# Designing a minibinder against the Bin3 DNA invertase

A tyrosine sits on a strand of the putative transposon Tn552 DNA-invertase bin3 from Lachnospiraceae, at a site that mixes hydrophobic side chains with charged ones. Here a 73-residue minibinder meets that surface.

Target sequence: MSKTYGYARVSSKEQHLDRQILRLQEYVEKDQIIVDKQSGATLERPGYQALKGQLGLRAGDVLYICSLDRLSRNKNDLKNEIRWFQEHDVRLMILDLPTSMIQVPKGQEWIIQMVENILIEVLASIAENERNTTRQRQRGNRSRPDER

Starting binder: EIRMLQYLDENGDYLNPVFFDEDKKIYYDIYGKELKSDKDENGDVVSIYYPQGIKVTFYYKNGEIDKYKAEKQ

A model of the two together, with the target as the first chain:
């Protein structure tokens, strides 16, 4: 039997959490919305880790989140997380990205995989660009454009 | 069938998530450790105990959980 969960994450303000919960409740029962509150230390997301653990999400399950930054701010990490859900046959539904929530006719599931693959490639490209920009600043580029 | 659930304390703050095994009628914490619980004569879980001294009591209607209440002990 397929299960549907929500995931919300906040670093401090309860106001931001309340809005996430209200949006997720359109799709998920409130007691199946898993919440992590980060209080400053570490990478600890015990709810998210438990969702990905042995007793959590299984093939055919669905996870709703409001936006990708609820999983990570790092674009390379996001790419890896989306691939994890894809590899484990868990559908990731992103409220801020409506194309992630498309419904397709039976036999057209390749369209969902295509959308996910495009998102993965976009995230990879953004991560590469951020790395190239950081490398240019570390070389001390003084805003002088290349003469070529 | 195992479900992950998250309940609220009496102040409306989130308690740690738990797993519920519907077949065995056992609650586990996120690390897989069984939570202390009370059961009724039908074997249905009527309360679970969180480490922080919080008790969640379940109220049944027509064989299903209708509502719950969390209380600091």
């Amino acid at each position: 039997m397929s299960k549907t969960y929500g995931y919300a994450r906040v670093s401090s303000k309860e106001q931001h959490l309340d809005r996430q919960i209200l949006r997720l409740q359109e799709y998920v029962e409130k007691d199946q919305i898993i919440v992590d509150k980060q209080s400053g230390a570490t990478l600890e997301r015990p709810g998210y880790q438990a969702l990905k653990g042995q007793l959590g999400l299984r093939a055919g399950d669905v996870l709703y989140i409001c936006s990708l930054d609820r999983l990570s701010r790092n674009k390379n990490d996001l790419k890896n997380e989306i691939r994890w859900f894809q590899e484990h046959d868990v559908r990731l539904m992103i409220l801020d990205l409506p194309t992630s929530m498309i419904q397709v006719p039976k036999g057209q599931e390749w369209i969902i995989q295509m959308v996910e693959n495009i998102l993965i490639e976009v995230l990879a490209s953004i991560a590469e660009n951020e790395r190239n920009t950081t490398r240019q600043r570390q070389r001390g580029n003084r805003s002088r454009p290349d003469e070529r | 069938e195992i479900r992950m659930l998250q309940y609220l304390d009496e102040n409306g703050d989130y308690l740690n998530p738990v797993f519920f095994d519907e077949d065995k009628k056992i609650y586990y914490d996120i690390y897989g450790k069984e939570l202390k619980s009370d059961k009724d004569e039908n074997g249905d879980v009527v309360s679970i105990y969180y480490p922080q001294g919080i008790k969640v009591t379940f109220y049944y209607k027509n064989g299903e959980i209708d509502k719950y209440k969390a209380e600091k002990q």

Every structure and outcome here comes from computed predictions of the interface, not from measured affinities.

Substitutions always refer to the binder, and target residues are marked as such. Each design is made from and compared with the reference, the best design so far.

## The first strand and its surroundings

What does M4L's pairing with a loop change, M4→L + P17→D, do? M4, on the first strand, lies against target Y5, I34, G47, A50 and L51, with a backbone hydrogen bond to that tyrosine. Loop residue P17 touches target I34.

Prediction: The pair is predicted to be very harmful. L4 keeps most of methionine's contacts, while D17 hydrogen-bonds to the backbone of target G47 but sits near target D36. Repulsion between the acids may contribute.

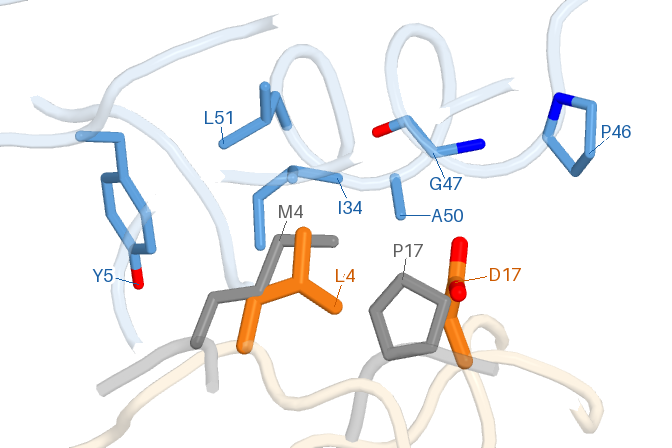
M4→L + P17→D, with old side chains in gray, new ones in orange, and target Y5, I34, G47, A50 and L51 in blue. Each close-up shows one of several predicted models, with close polar atoms joined by dashes; some don't hold up in repeat predictions, and the text doesn't count them.

How does I2→H + M4→W fare? I2 rests on target L55, and M4 occupies the hydrophobic patch beside target Y5.

Prediction: This design is predicted to bind far worse, and it has no reliable modelled position on the target. Tryptophan may be too bulky, or histidine too polar for a leucine partner.

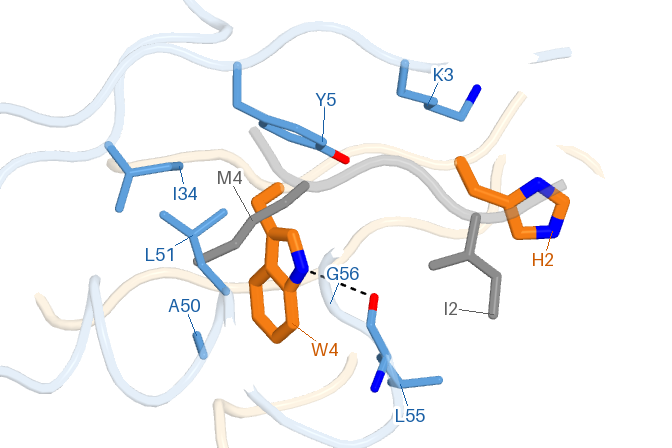
I2→H + M4→W, shown with target Y5, I34, L51 and L55.

What follows from L5→K + Y27→W? L5 lies against target D31, while Y27, on the third strand, has no lasting target contact.

Prediction: The pair is predicted to be helpful, and both substitutions enter the reference. K5 forms a salt bridge with target D31, and W27 stays off the interface. Giving an acid a positive partner is the likelier explanation, though neither change is tested alone.

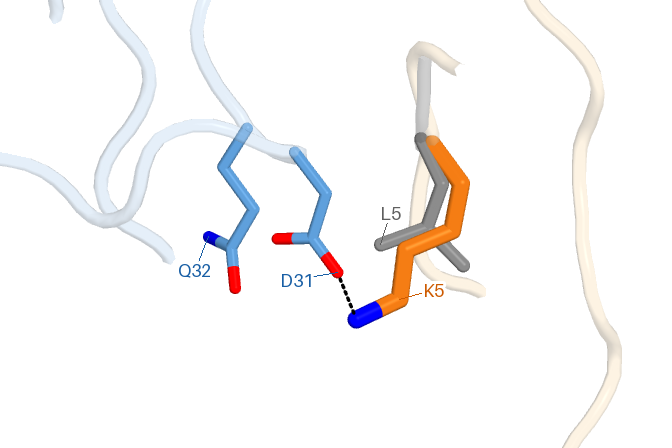
L5→K beside target D31 and Q32.

What about M4→I + K5→L? M4 contacts target Y5, I34, A50 and L51, and K5 pairs with target D31.

Prediction: The combination is predicted to be neutral, so the reference stays. I4 keeps those contacts and adds target G56, while L5 has no consistent partner. Isoleucine seems to fit the patch. Its packing may offset the lost salt bridge, or that bridge may matter little.

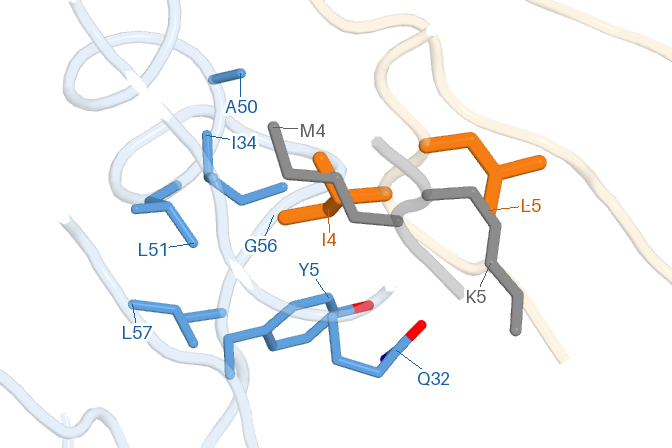
M4→I + K5→L among target Y5, Q32, I34, A50, L51 and G56.

What happens with M4→Q + Y28→M? M4 sits in the hydrophobic patch, and Y28, on the third strand, touches target L55.

Prediction: These substitutions are predicted to destabilize the complex greatly, leaving the binder's placement uncertain. Glutamine is about as long as methionine, but its amide may be costly to bury. Losing the Y28 ring could also count.

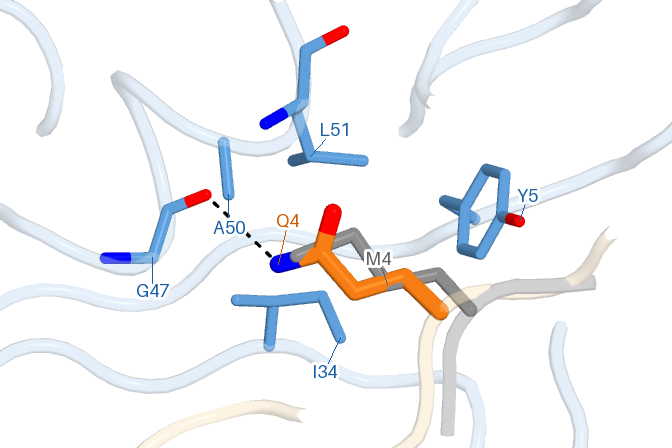
M4→Q, shown with target Y5, I34, G47, A50 and L51.

Where does M4→F + Q6→Y + Y14→V lead? Beyond M4's patch, Q6 touches target I33 and I34 and hydrogen-bonds to the backbones of target D31 and V35. Y14 rests on target L17 and V35.

Prediction: The result is computed to be highly unfavorable, with no dependable arrangement of the complex. The new rings may crowd the interface while valine leaves a gap, but these effects cannot be separated.

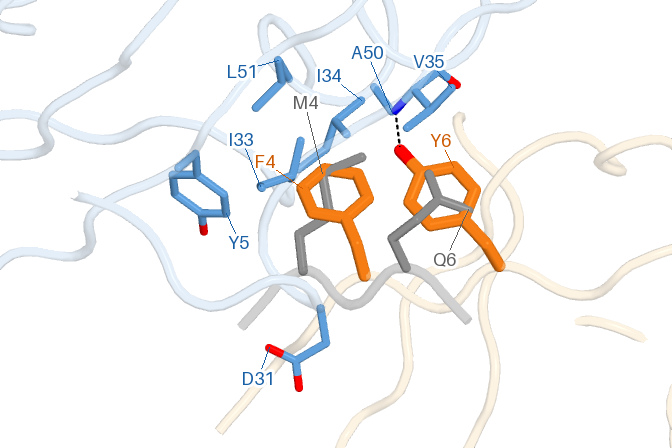
M4→F + Q6→Y, shown with target Y5, D31, I33, I34 and V35.

## The binder's N-terminus and the surface around target L55

What is the effect of E1→N + I2→N + L8→D? E1 contacts target K3, I2 contacts target L55, and L8 only grazes target K30.

Prediction: The design is predicted to bind worse. All three new residues make only glancing contact, and D8 forms no salt bridge with target K30. Weaker hydrophobic packing at position 2 is a plausible cause.

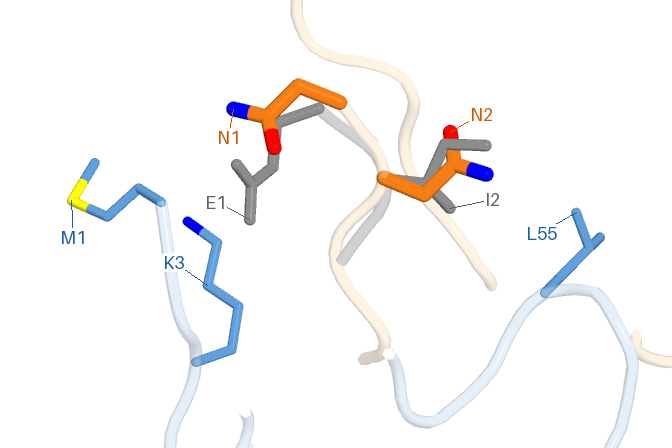
E1→N + I2→N near target M1, K3 and L55.

How does the interface respond to M4→Y + F19→M? M4 fills the patch by target Y5, and F19, on the second strand, covers target A50, L55 and G56.

Prediction: The pair is predicted to be strongly deleterious. Y4 stays in the patch and hydrogen-bonds to the backbone of target A50, but M19 reaches only target L55. The K5 salt bridge and Q6 backbone bond to target D31 both disappear, suggesting that the larger ring displaces the first strand.

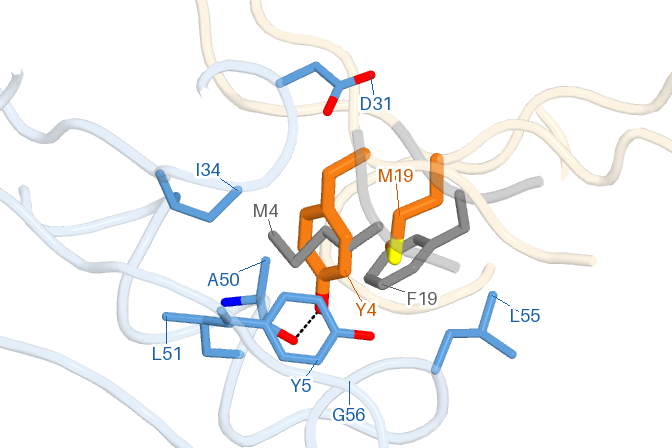
M4→Y + F19→M among target Y5, D31, I34, A50, L55 and G56.

Does R3→Q + Y28→F change anything? R3 lies along target K3, and Y28 touches target L55.

Prediction: The change is computed to be unfavorable. F28 keeps its contact, whereas Q3 merely brushes target K3 and Y5. Reduced packing at position 3 may be responsible, although the missing tyrosine hydroxyl cannot be excluded.

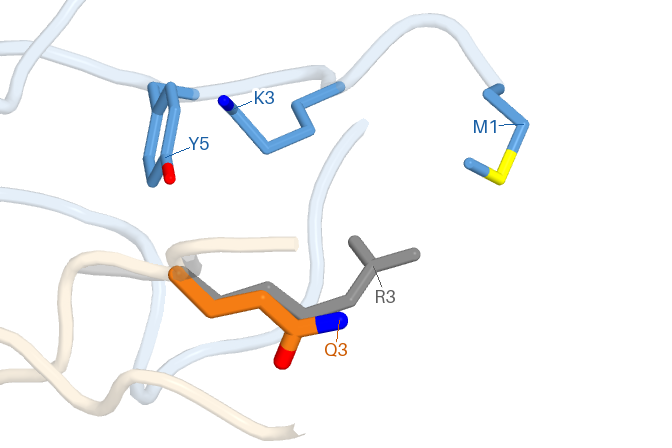
R3→Q beside target M1, K3 and Y5.

What comes of E1→A + Y7→M + G32→D? E1 contacts target K3, while Y7 and G32 skim target D31 and L55, respectively.

Prediction: The trio is predicted to be harmless, but brings no gain and is not kept. A1 and M7 have no regular partners, and D32 settles against target L55. These peripheral loop positions appear to allow some variation.

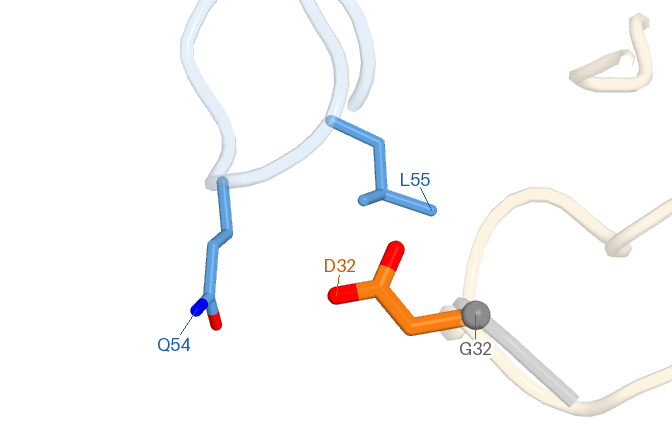
G32→D next to target Q54 and L55.

How does Q6→V + L8→I + F19→I compare? Q6 touches target I33 and I34 and bonds to the backbones of target D31 and V35. L8 grazes target K30, and F19 spans target A50, L55 and G56.

Prediction: This set is predicted to be harmful. V6 keeps the backbone bond to target D31 but loses the bond to target V35, and I19 touches only target L55. New contacts, including I8 with target K30, apparently do not make up for the lost amide and ring.

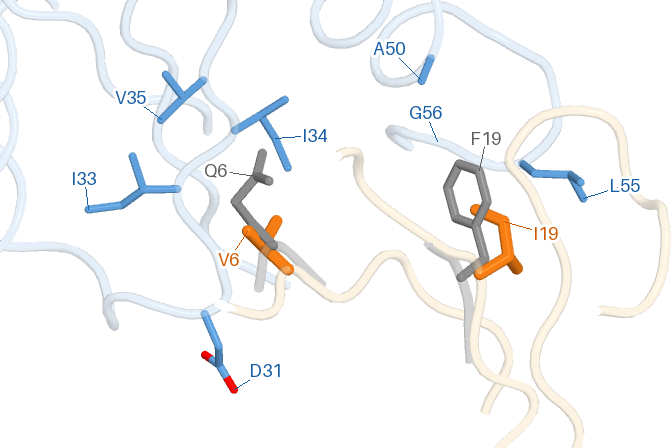
Q6→V + F19→I with target D31, I34, V35, A50, L55 and G56.

What does I2→E + Y7→H bring? I2 leans on target L55, and Y7 lightly contacts target D31.

Prediction: Much worse binding is predicted. E2 still reaches target L55, and H7 has no persistent partner. The contacts change too little to explain so large a drop, though placing a charge against leucine is probably costly.

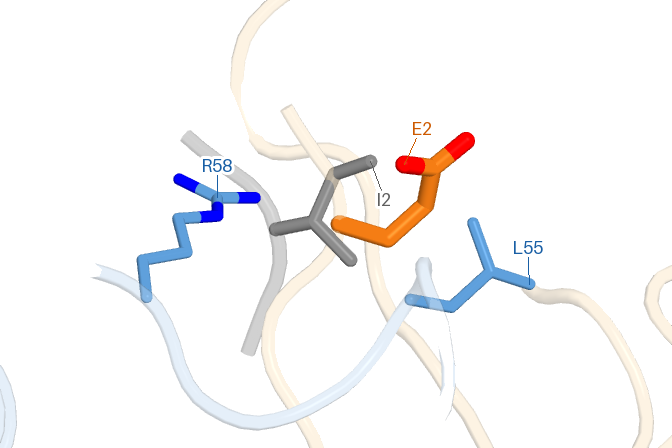
I2→E beside target L55 and R58.

## The strands and their flanking loops

What happens under R3→L + M4→Y + K5→R? R3 touches target K3, M4 holds the hydrophobic patch, and K5 pairs with target D31.

Prediction: Together they are predicted to destabilize the complex severely. Y4 retains only target I34, R5 scarcely reaches target D31, and L3 has no stable contact. Q6 again loses its backbone bond to target D31, consistent with a ring at position 4 pushing the strand out of place.

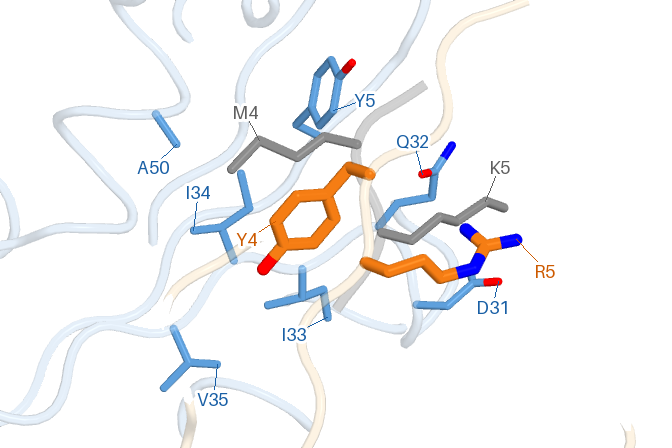
M4→Y + K5→R among target Y5, D31, Q32, I34 and A50.

And E1→W + G32→Y? E1 lies against target K3, and G32 just reaches target L55.

Prediction: The pair is computed to be very unfavorable. W1 contacts target M1 and K3, while Y32 contacts target Q54 and L55 and bonds to the backbone of the former. Elsewhere, Q6 loses target I33 and P17 loses target I34. The contacts do not readily explain the outcome, but they show that added contact need not mean improvement.

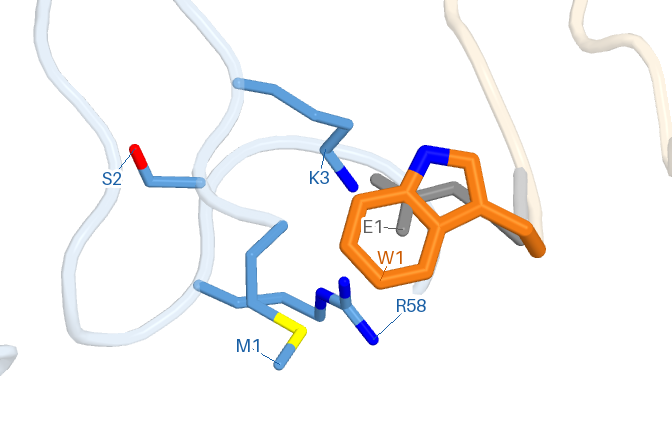
E1→W near target M1, S2, K3 and R58.

How does Y7→M + F19→E turn out? Y7 brushes target D31, and F19 covers target A50, L55 and G56.

Prediction: This design is predicted to bind far worse. E19 keeps only target L55, which I2 no longer touches, and M7 has no lasting contact. Since Y7→M also appears in a neutral design, the likelier cause is a charge replacing a ring on a hydrophobic surface.

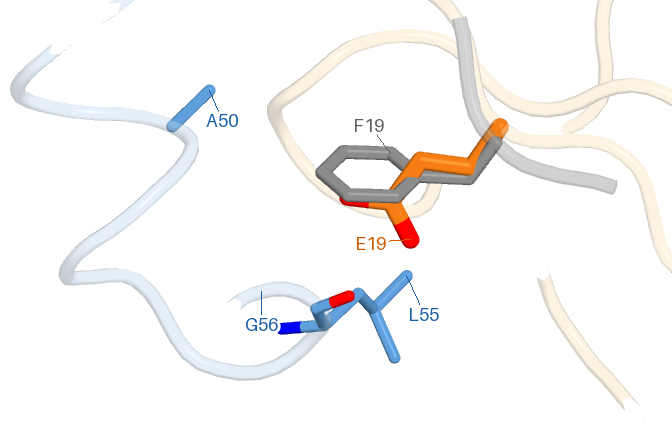
F19→E beside target A50, L55 and G56.

What results from R3→L + D13→E + Y31→D? R3 touches target K3, while loop residues D13 and Y31 have no consistent target partners.

Prediction: The set is predicted to be beneficial and becomes the reference. L3 rests against target K3 without arginine's like charge. E13 forms a salt bridge with target K37, despite lying near target E14, and K5 gains a hydrogen bond to target Q32. The binder's D31 stays out of contact. Better charge matching may explain the gain, though no substitution is isolated.

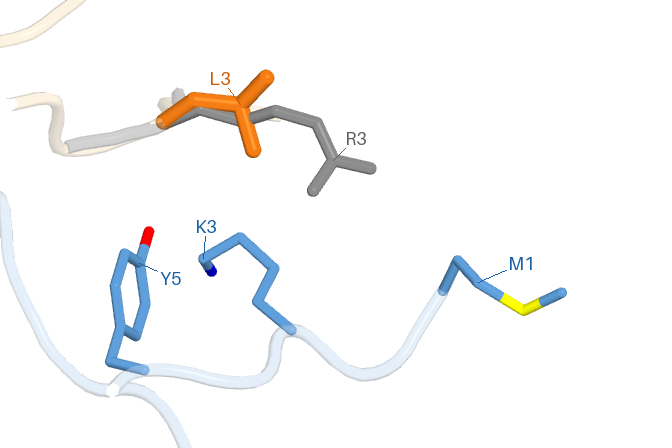
R3→L beside target M1, K3 and Y5.

What does I2→L + E13→D + I30→M do? I2 contacts target L55, E13 pairs with target K37, and loop residue I30 rests on target P46 and A50.

Prediction: The changes are predicted to be deleterious. L2 keeps its partner and M30 adds target Q49, but D13 loses the salt bridge and Q6 loses its backbone bond to target D31. Aspartate's shorter reach may make the bridge less dependable.

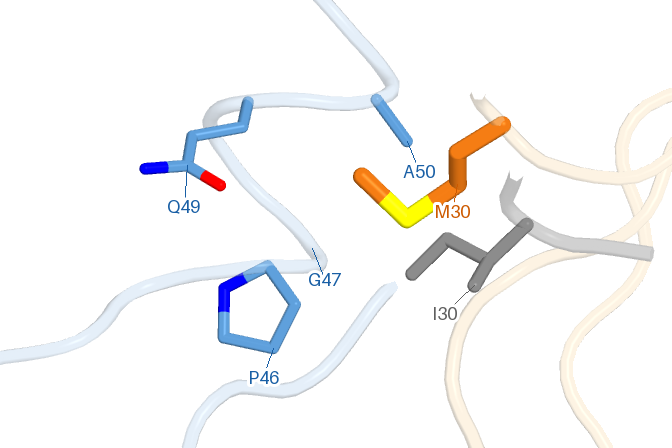
I30→M against target P46, G47, Q49 and A50.

## The whole interface

The best design carries R3→L + L5→K + D13→E + Y27→W + Y31→D. It is predicted to bind far better than the start, and its interface is modelled with confidence.

Final binder: EILMKQYLDENGEYLNPVFFDEDKKIWYDIDGKELKSDKDENGDVVSIYYPQGIKVTFYYKNGEIDKYKAEKQ

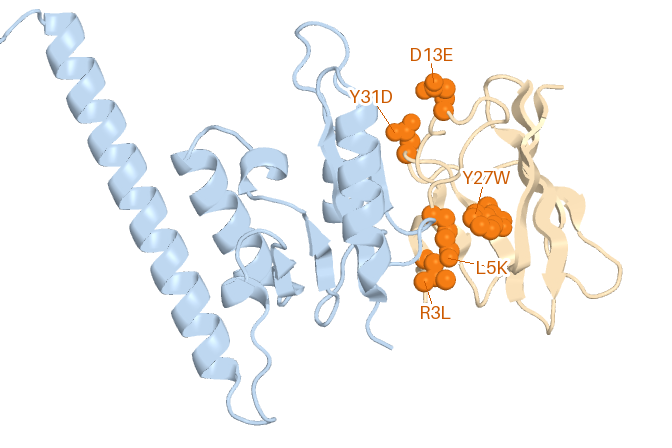
The final complex, with the target in pale blue, the binder in pale orange, and side chains that differ from the start as orange spheres.

Because substitutions come in groups, the preferences at each position are inferences. At the center, the predictions favor a nonaromatic hydrophobic residue at binder position 4, methionine or possibly isoleucine, against target Y5, I34, A50 and L51. Around it they favor I2 on target L55 and the F19 ring across target A50 and L55. The best design also retains Y14 on target L17 and V35, and I30 on target P46 and A50.

Among polar contacts, the predictions favor glutamine at position 6 for its bonds to the target backbone, lysine at 5 near target D31 and Q32, and glutamate at 13 reaching target K37. Uncharged leucine at 3 suits the space beside target K3. They disfavor rings or a polar amide at position 4, polar or charged residues at 2, and smaller or acidic replacements for F19. Bulky rings added together at positions 1 and 32 are also disfavored, even though they touch more of the target.